Scientist: The target is the protein component of ribonuclease P from Bacillota, part of the enzyme that matures transfer RNA, and the binder is a nanobody.

Target sequence: MERMRRRADFRRCYRNGQKLGGRWMVLHLLARHAEGPGVLRVGFTVSRRVGKAVVRNRVKRRLRESLRRWVMGLSLAGDLVVAARPPAAGASYGDLDEEMGRLLRKAVRLGGAQRGGEGEGPV

Starting nanobody: QVQLQESGGGLVQAGGSLRLSCTVSGRGFELAPVGWFRQAAGKGREFVAAMYWLTDQTYHTDSVKGRFTISKDSAKNTMYLQMNSLKPEDTAVYYCAHGYSIKFSSNPKYYGNWGQGTQVTVSS

In silico complex, binder last:
Amino acid sequence: MERMRRRADFRRCYRNGQKLGGRWMVLHLLARHAEGPGVLRVGFTVSRRVGKAVVRNRVKRRLRESLRRWVMGLSLAGDLVVAARPPAAGASYGDLDEEMGRLLRKAVRLGGAQRGGEGEGPV
Amino acid sequence: QVQLQESGGGLVQAGGSLRLSCTVSGRGFELAPVGWFRQAAGKGREFVAAMYWLTDQTYHTDSVKGRFTISKDSAKNTMYLQMNSLKPEDTAVYYCAHGYSIKFSSNPKYYGNWGQGTQVTVSS
């Protein structure tokens, strides 16, 4: 997975992505099809409402590590923004990791309905 | 990395049945479709069936509908292809595969992780 750096990419993900909300975070996911190994571009948003810089950096590192562990064995393609909610400051890593997995699975459940047989393009 | 391993291929008479198995491993494998493809001699890989692990939504190509059934055993992390009423035209190497995206596709170019394949031969 690669770091999302451009402000426009964050805005596109917020505007057009599937929104998946939880207690400690919100995911915005733009899934793509890819020929060959895909690249997941990832951005993290941790607002000042979460806490001071030390707290925000800790939350960001934990969210990044959790996401990496969920997707490191996969070749997913897409753009993903993970936005921390203020309660994330007090959450354990285990809680963040479990919610990360739950929201990713929810994305599959909500986006999984497809046409039978051959799909239209990369649906 | 998601890893897949097929088993259950063999020789069977026309009208017979086989069940293929595909053991799937890797954290988060349920985040993309898992499916079966087949390749007859001299031809490209063709979509047979696929499923979403989490929703049990399934897809089958028209030529196998009513004869082949895809299913899973979550406790064993195993996907199955039950093949009934087999025809000589079903003779192929069967592959299980894992997709690159949460979106379903019947096109093999959107699948990145593949098993080694298992031969199914249907004699007349």

Where does it sit?

Colleague: On the target's helices around W70 and V108 and the loops around H33 and L74. Numbering runs sequentially along each chain, with no antibody scheme. Every structure and binding outcome here is a computer prediction, not a measurement.

Scientist: The binder's K103, in CDR3, lies against the target's H33 and V123. Is K103->L predicted to be tolerated without loss of affinity?

Colleague: Yes, with affinity about unchanged, so the starting design remains the current lead. Leucine keeps H33 and exchanges V123 for A31, R32 and R115. The lysine's charge seems dispensable.

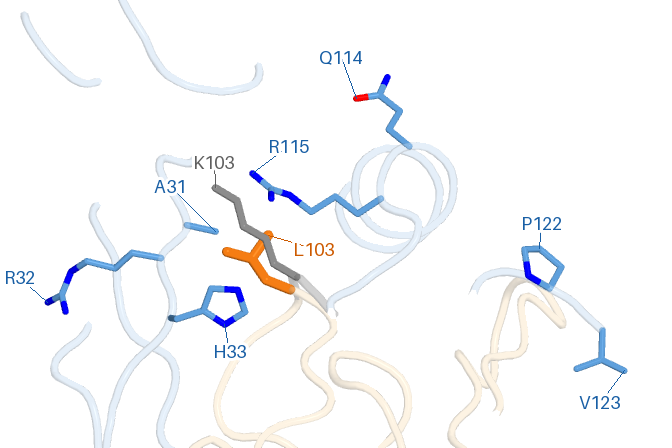
K103->L beside the target's A31, R32, H33 and V123, with the old side chain gray, the new one orange and target residues blue. Each close-up shows one of several predicted models, with close polar atoms joined by dashes; some don't hold up in repeat predictions, and the text doesn't count them.

Scientist: R27 in CDR1 rests on the target's W70 and similarly charged R69, and forms a salt bridge with D97. Would R27->W be expected to raise or lower binding?

Colleague: Lower it, most likely. Tryptophan still touches R69 and W70 but cannot pair with D97. That salt bridge apparently outweighs any repulsion from R69.

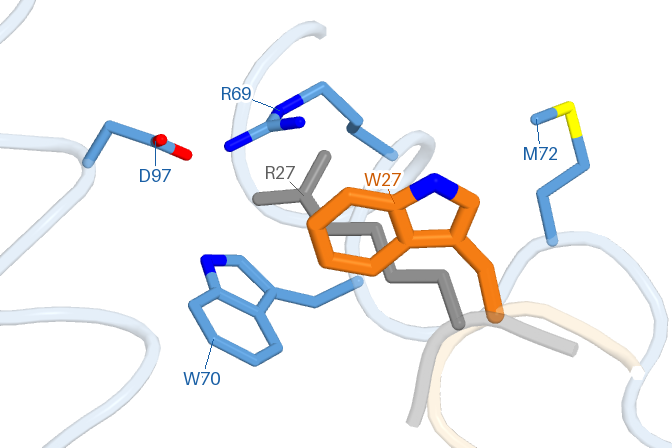
R27->W with the target's R69, W70 and D97.

Scientist: L54 in CDR2 contacts the target's R105, V108 and R109. Y100 in CDR3 touches G36, P37 and S75 and hydrogen-bonds to the backbones of G36 and A77. Would the model bind better or worse after L54->I + Y100->W?

Colleague: Neither, it should be similar, and neither is kept. Isoleucine has the same neighbors, while tryptophan retains P37 and S75 without the hydrogen bonds. Those bonds may be expendable, or the mutations may offset each other.

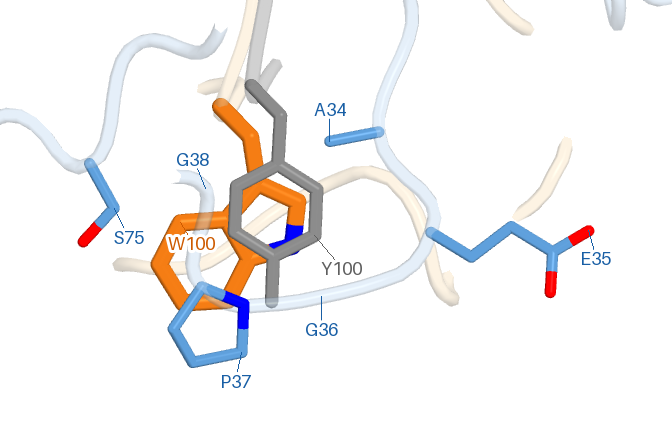
Y100->W with the target's G36, P37 and S75.

Scientist: Q57 in CDR2 has no stable contact, and Y100 still sits by the target's G36, P37, S75 and A77. Does the Q57->R + Y100->R variant lose predicted affinity?

Colleague: No, it gains, and becomes the current lead. R57 reaches the target's A113 and hydrogen-bonds to the G112 backbone. R100 loses P37 but preserves tyrosine's hydrogen bonds. Arginine's reach plausibly helps, though the credit can't be divided.

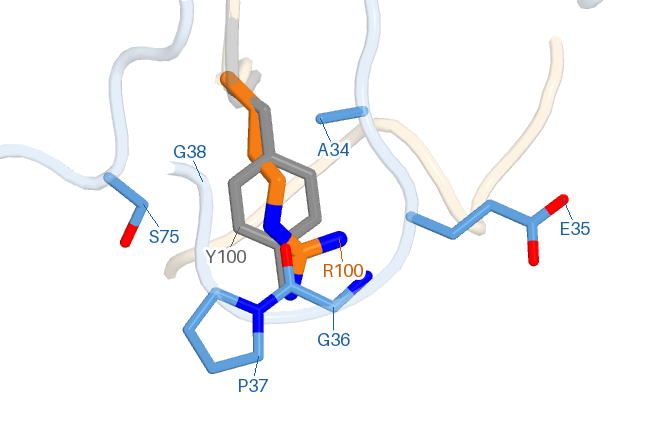
Y100->R with the target's G36, P37 and S75.

Scientist: The binder's N113, in CDR3, only grazes the target's G73 and S75. Going by the predictions, is N113->V something I'd regret ordering?

Colleague: Not really; binding is about unchanged, and asparagine stays. Valine merely brushes S75, perhaps being too short to add useful contact.

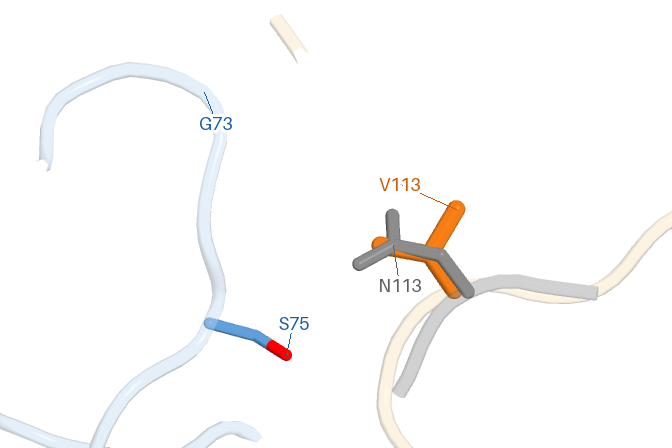
N113->V with the target's G73 and S75.

Scientist: I102 in CDR3 nestles against the target's A31, A107 and V108. Is I102->L tolerated in the model?

Colleague: Yes, with predicted affinity much the same, so it isn't adopted. Leucine trades A107 for L29, and the binder's Y52 loses contact with V108. This nonpolar patch seems to accept either shape.

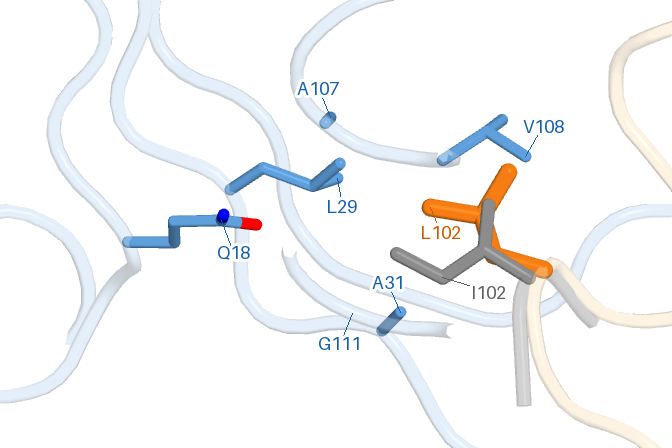
I102->L with the target's L29, A31, A107 and V108.

Scientist: G28 in CDR1 skims the target's W70 and L74, and L54 lies along R105, V108 and R109. Relative to the current lead, should G28->L + L54->Q raise or lower binding?

Colleague: Lower it, most likely, and by a lot. The model can't place this variant reliably, so there are no contacts to interpret, and this pair alone can't tell us which mutation is responsible.

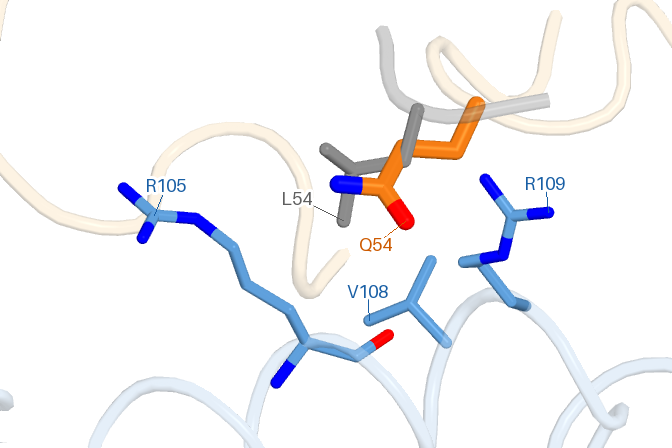
L54->Q with the target's R105, V108 and R109.

Scientist: Take G28 alone, with its faint contact to the target's W70 and L74. Would the nanobody bind better or worse after G28->V?

Colleague: Far worse, the prediction says. Valine presses on W70 and L74, the binder's Q1 meets the target's G73, and its T55 leaves R109. Glycine may allow a close approach or a backbone shape that larger residues can't, which would also fit the leucine variant.

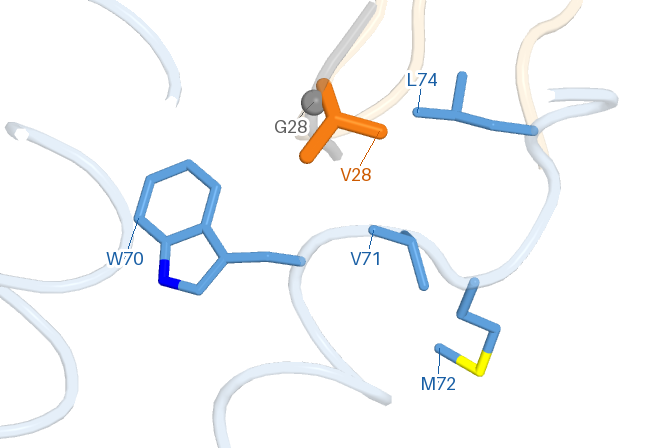
G28->V with the target's W70 and L74.

Scientist: S101 in CDR3 touches the target's H33 and hydrogen-bonds to the R32 backbone. Does the S101->L variant lose affinity in the model?

Colleague: No, affinity is roughly preserved, but the nanobody shifts. Leucine only brushes S75. The binder's R100 swaps its G36 hydrogen bond for one with the S75 backbone, I102 picks up L76, and Y52 leaves V108. The new contacts may compensate for the lost ones. Serine stays.

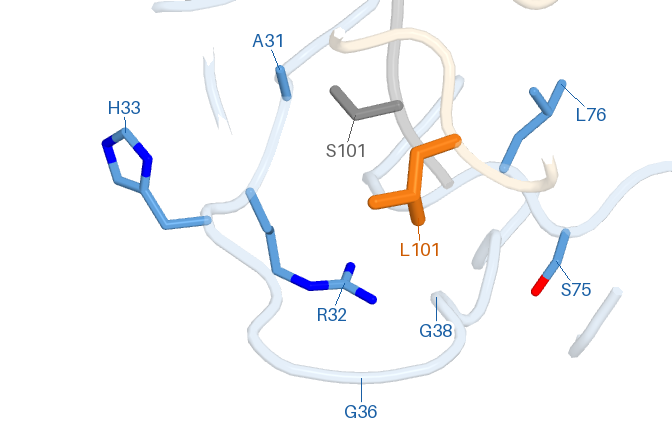
S101->L with the target's R32, H33 and S75.

Scientist: In the current lead, K103 leans on the target's H33 and hydrogen-bonds to it through backbone. Would the predictions make me regret ordering K103->L here?

Colleague: No, predicted binding improves, and it is carried forward. Leucine covers A31, R32 and H33, and an uncharged side chain may suit this arginine-rich surface. Yet the same mutation is neutral in the starting design, with similar contacts, so they don't explain the difference.

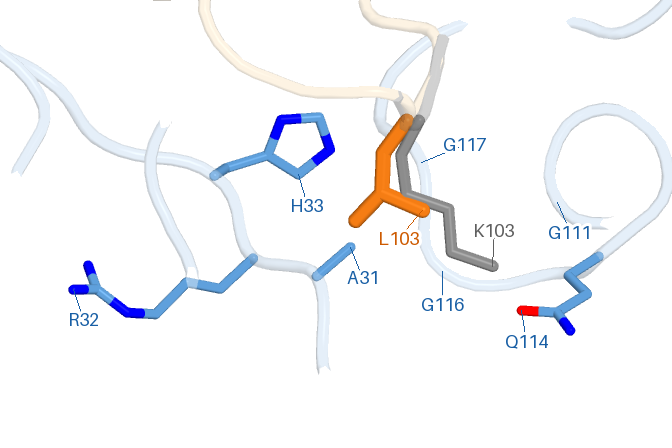
K103->L with the target's A31, R32 and H33.

Scientist: With L103 now against the target's A31, R32 and H33, is L103->F tolerated?

Colleague: No, predicted affinity is lost. Phenylalanine touches A31 and G111 but leaves R32 and H33. Nearby, the binder's S101 loses its hydrogen bond to R32, I102 comes off A31, and R100 fits less snugly at G36. The ring is probably too bulky for leucine's spot.

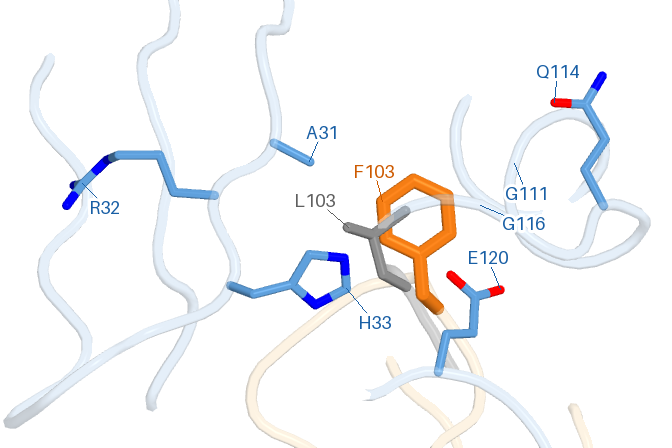
L103->F with the target's A31, R32, H33 and G111.

Scientist: T55 in CDR2 contacts the target's R109, and the binder's N113 still hardly reaches G73 and S75. Would T55->V + N113->L be expected to raise or lower binding?

Colleague: Raise it, most likely, and both join the current lead. V55 stays on R109 and L113 settles onto S75, although the binder's R100 leaves S75 and its E30 lies less closely against R105. Valine may suit the arginine's hydrocarbon stem, and leucine reaches farther than valine at 113, but neither is isolated here.

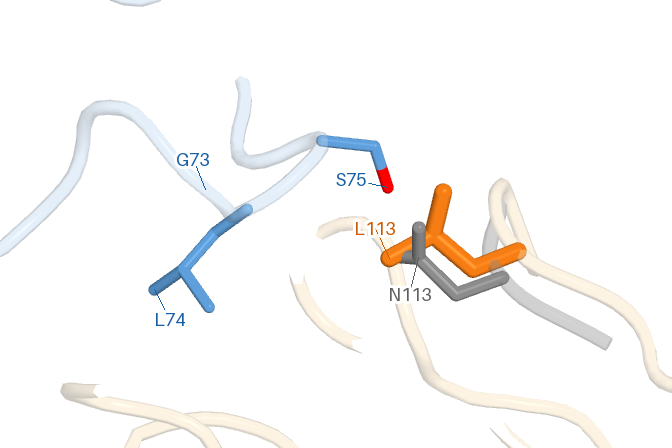
N113->L with the target's G73, L74 and S75.

Scientist: Y110 in CDR3 touches the target's H33, A34, E35 and E120, hydrogen-bonding to E120. Would the nanobody bind better or worse after Y110->R?

Colleague: Better, by prediction, so it is kept. Arginine retains H33 and forms salt bridges with E35 and E118, while the binder's K109 gives up its own bridge to E35. The binder's R57, Y59 and R100 also gain contact with P122, G121 and A34, respectively. A positive charge between these glutamates probably helps hold the target's tail alongside its loop.

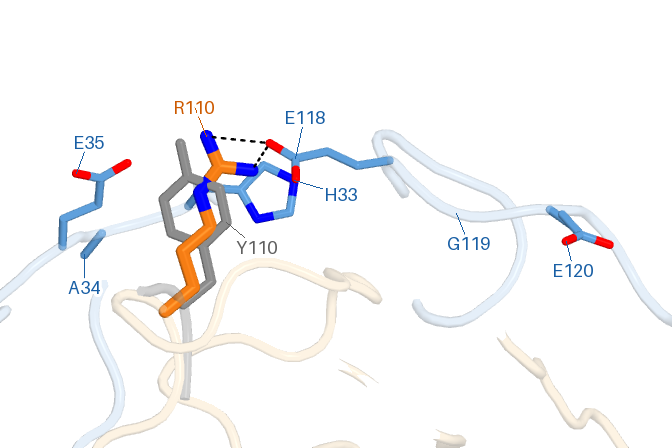
Y110->R with the target's H33, E35, E118 and E120.

Scientist: L54 still lies on the target's R105, V108 and R109, and Y59 in CDR2 on E120 and G121. Does the L54->Q + Y59->H variant lose predicted affinity?

Colleague: Yes, affinity is lost. Glutamine keeps leucine's neighbors, but histidine finds no lasting partner. The binder's F104 gains contact with E118, while S105 and R110 lose their bonds to it and R57 leaves P122. A looser hold on the tail could be the cause, as could a polar group beside V108.

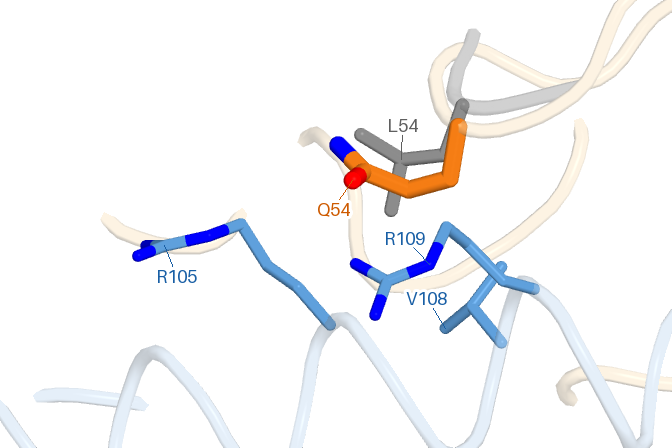
L54->Q with the target's R105, V108 and R109.

Scientist: T58 in CDR2 just brushes the target's P122 and V123. Is T58->Y something I'd regret ordering?

Colleague: Not really; predicted binding is similar, and threonine stays. Tyrosine makes no consistent contact, and the binder's R57 loses P122. This position seems peripheral.

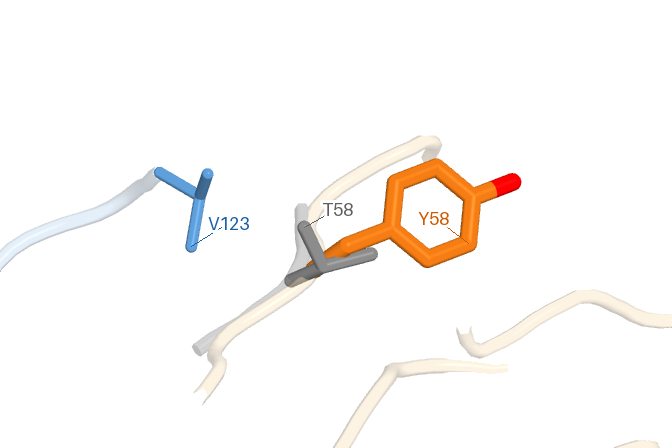
T58->Y with the target's V123.

Scientist: E30 in CDR1 forms a salt bridge with the target's R105. Is E30->D tolerated without loss of affinity?

Colleague: Yes, modelled affinity is about unchanged, so the current lead stands. Aspartate keeps the bridge, and the binder's R57 picks up the target's Q114. Either acid seems long enough.

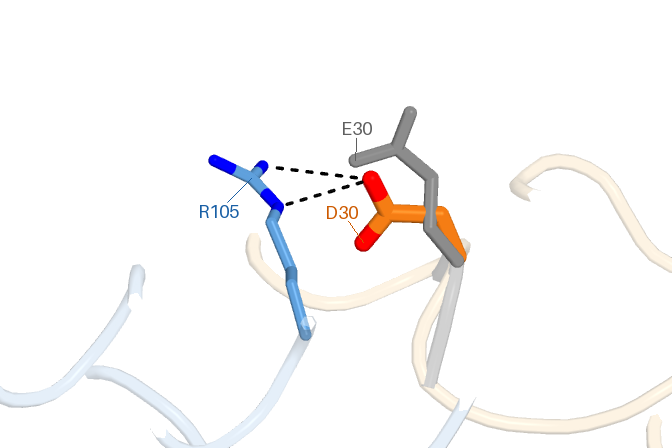
E30->D with the target's R105.

Scientist: L103 now touches the target's R115 as well as A31, R32 and H33. In this setting, would L103->F be expected to raise or lower binding?

Colleague: Lower it, most likely. The ring again ends up on A31 and G111. The binder's Y52 loses its hydrogen bond to G112, R57 leaves P122 and R100 leaves A34, despite added contact from E30 to R105 and R110 to A34. The repeat supports a poor fit in size or shape.

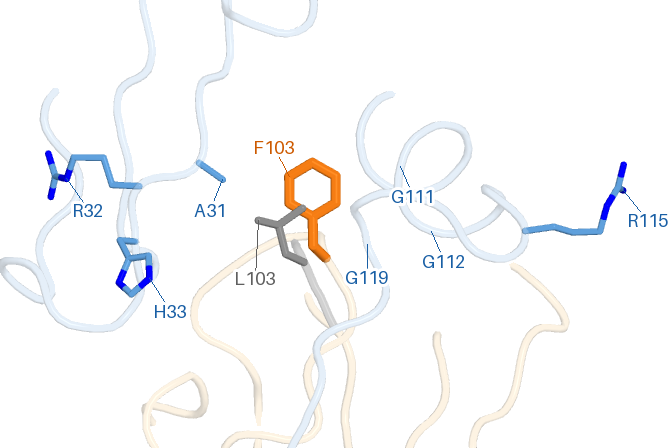
L103->F with the target's A31, R32, H33 and G111.

Scientist: Which design comes out best overall?

Colleague: The one carrying T55->V + Q57->R + Y100->R + K103->L + Y110->R + N113->L. It is predicted to bind far better than the start, with a confidently modelled interface.

Final nanobody: QVQLQESGGGLVQAGGSLRLSCTVSGRGFELAPVGWFRQAAGKGREFVAAMYWLVDRTYHTDSVKGRFTISKDSAKNTMYLQMNSLKPEDTAVYYCAHGRSILFSSNPKRYGLWGQGTQVTVSS

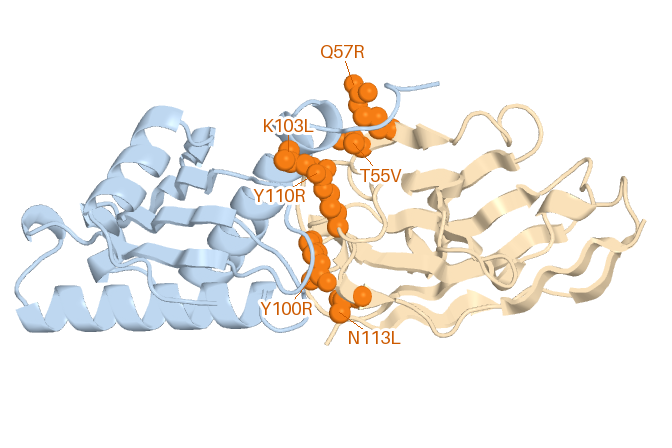
The final complex, with the target pale blue, the binder pale orange and side chains that differ from the start as orange spheres.

Scientist: So what does this target want from a binder?

Colleague: The predictions favor a nonpolar center with matched charges around it. The binder's L31, Y52, L54 and I102 cover the target's hydrophobic patch around A31, L74, L104 and V108, and leucine serves at 102 too. Leucine at 103 suits the stretch from A31 to H33.

For charges, they favor arginine at binder position 27 facing the target's D97, an acid at 30 facing R105, and arginine at 110 between E35 and E118. Y59 and S105 also hold the tail. R57 with R100, and V55 with L113, are supported only as pairs.

They argue against enlarging the binder's G28, against tryptophan at 27 and phenylalanine at 103, and against combining glutamine at 54 with histidine at 59.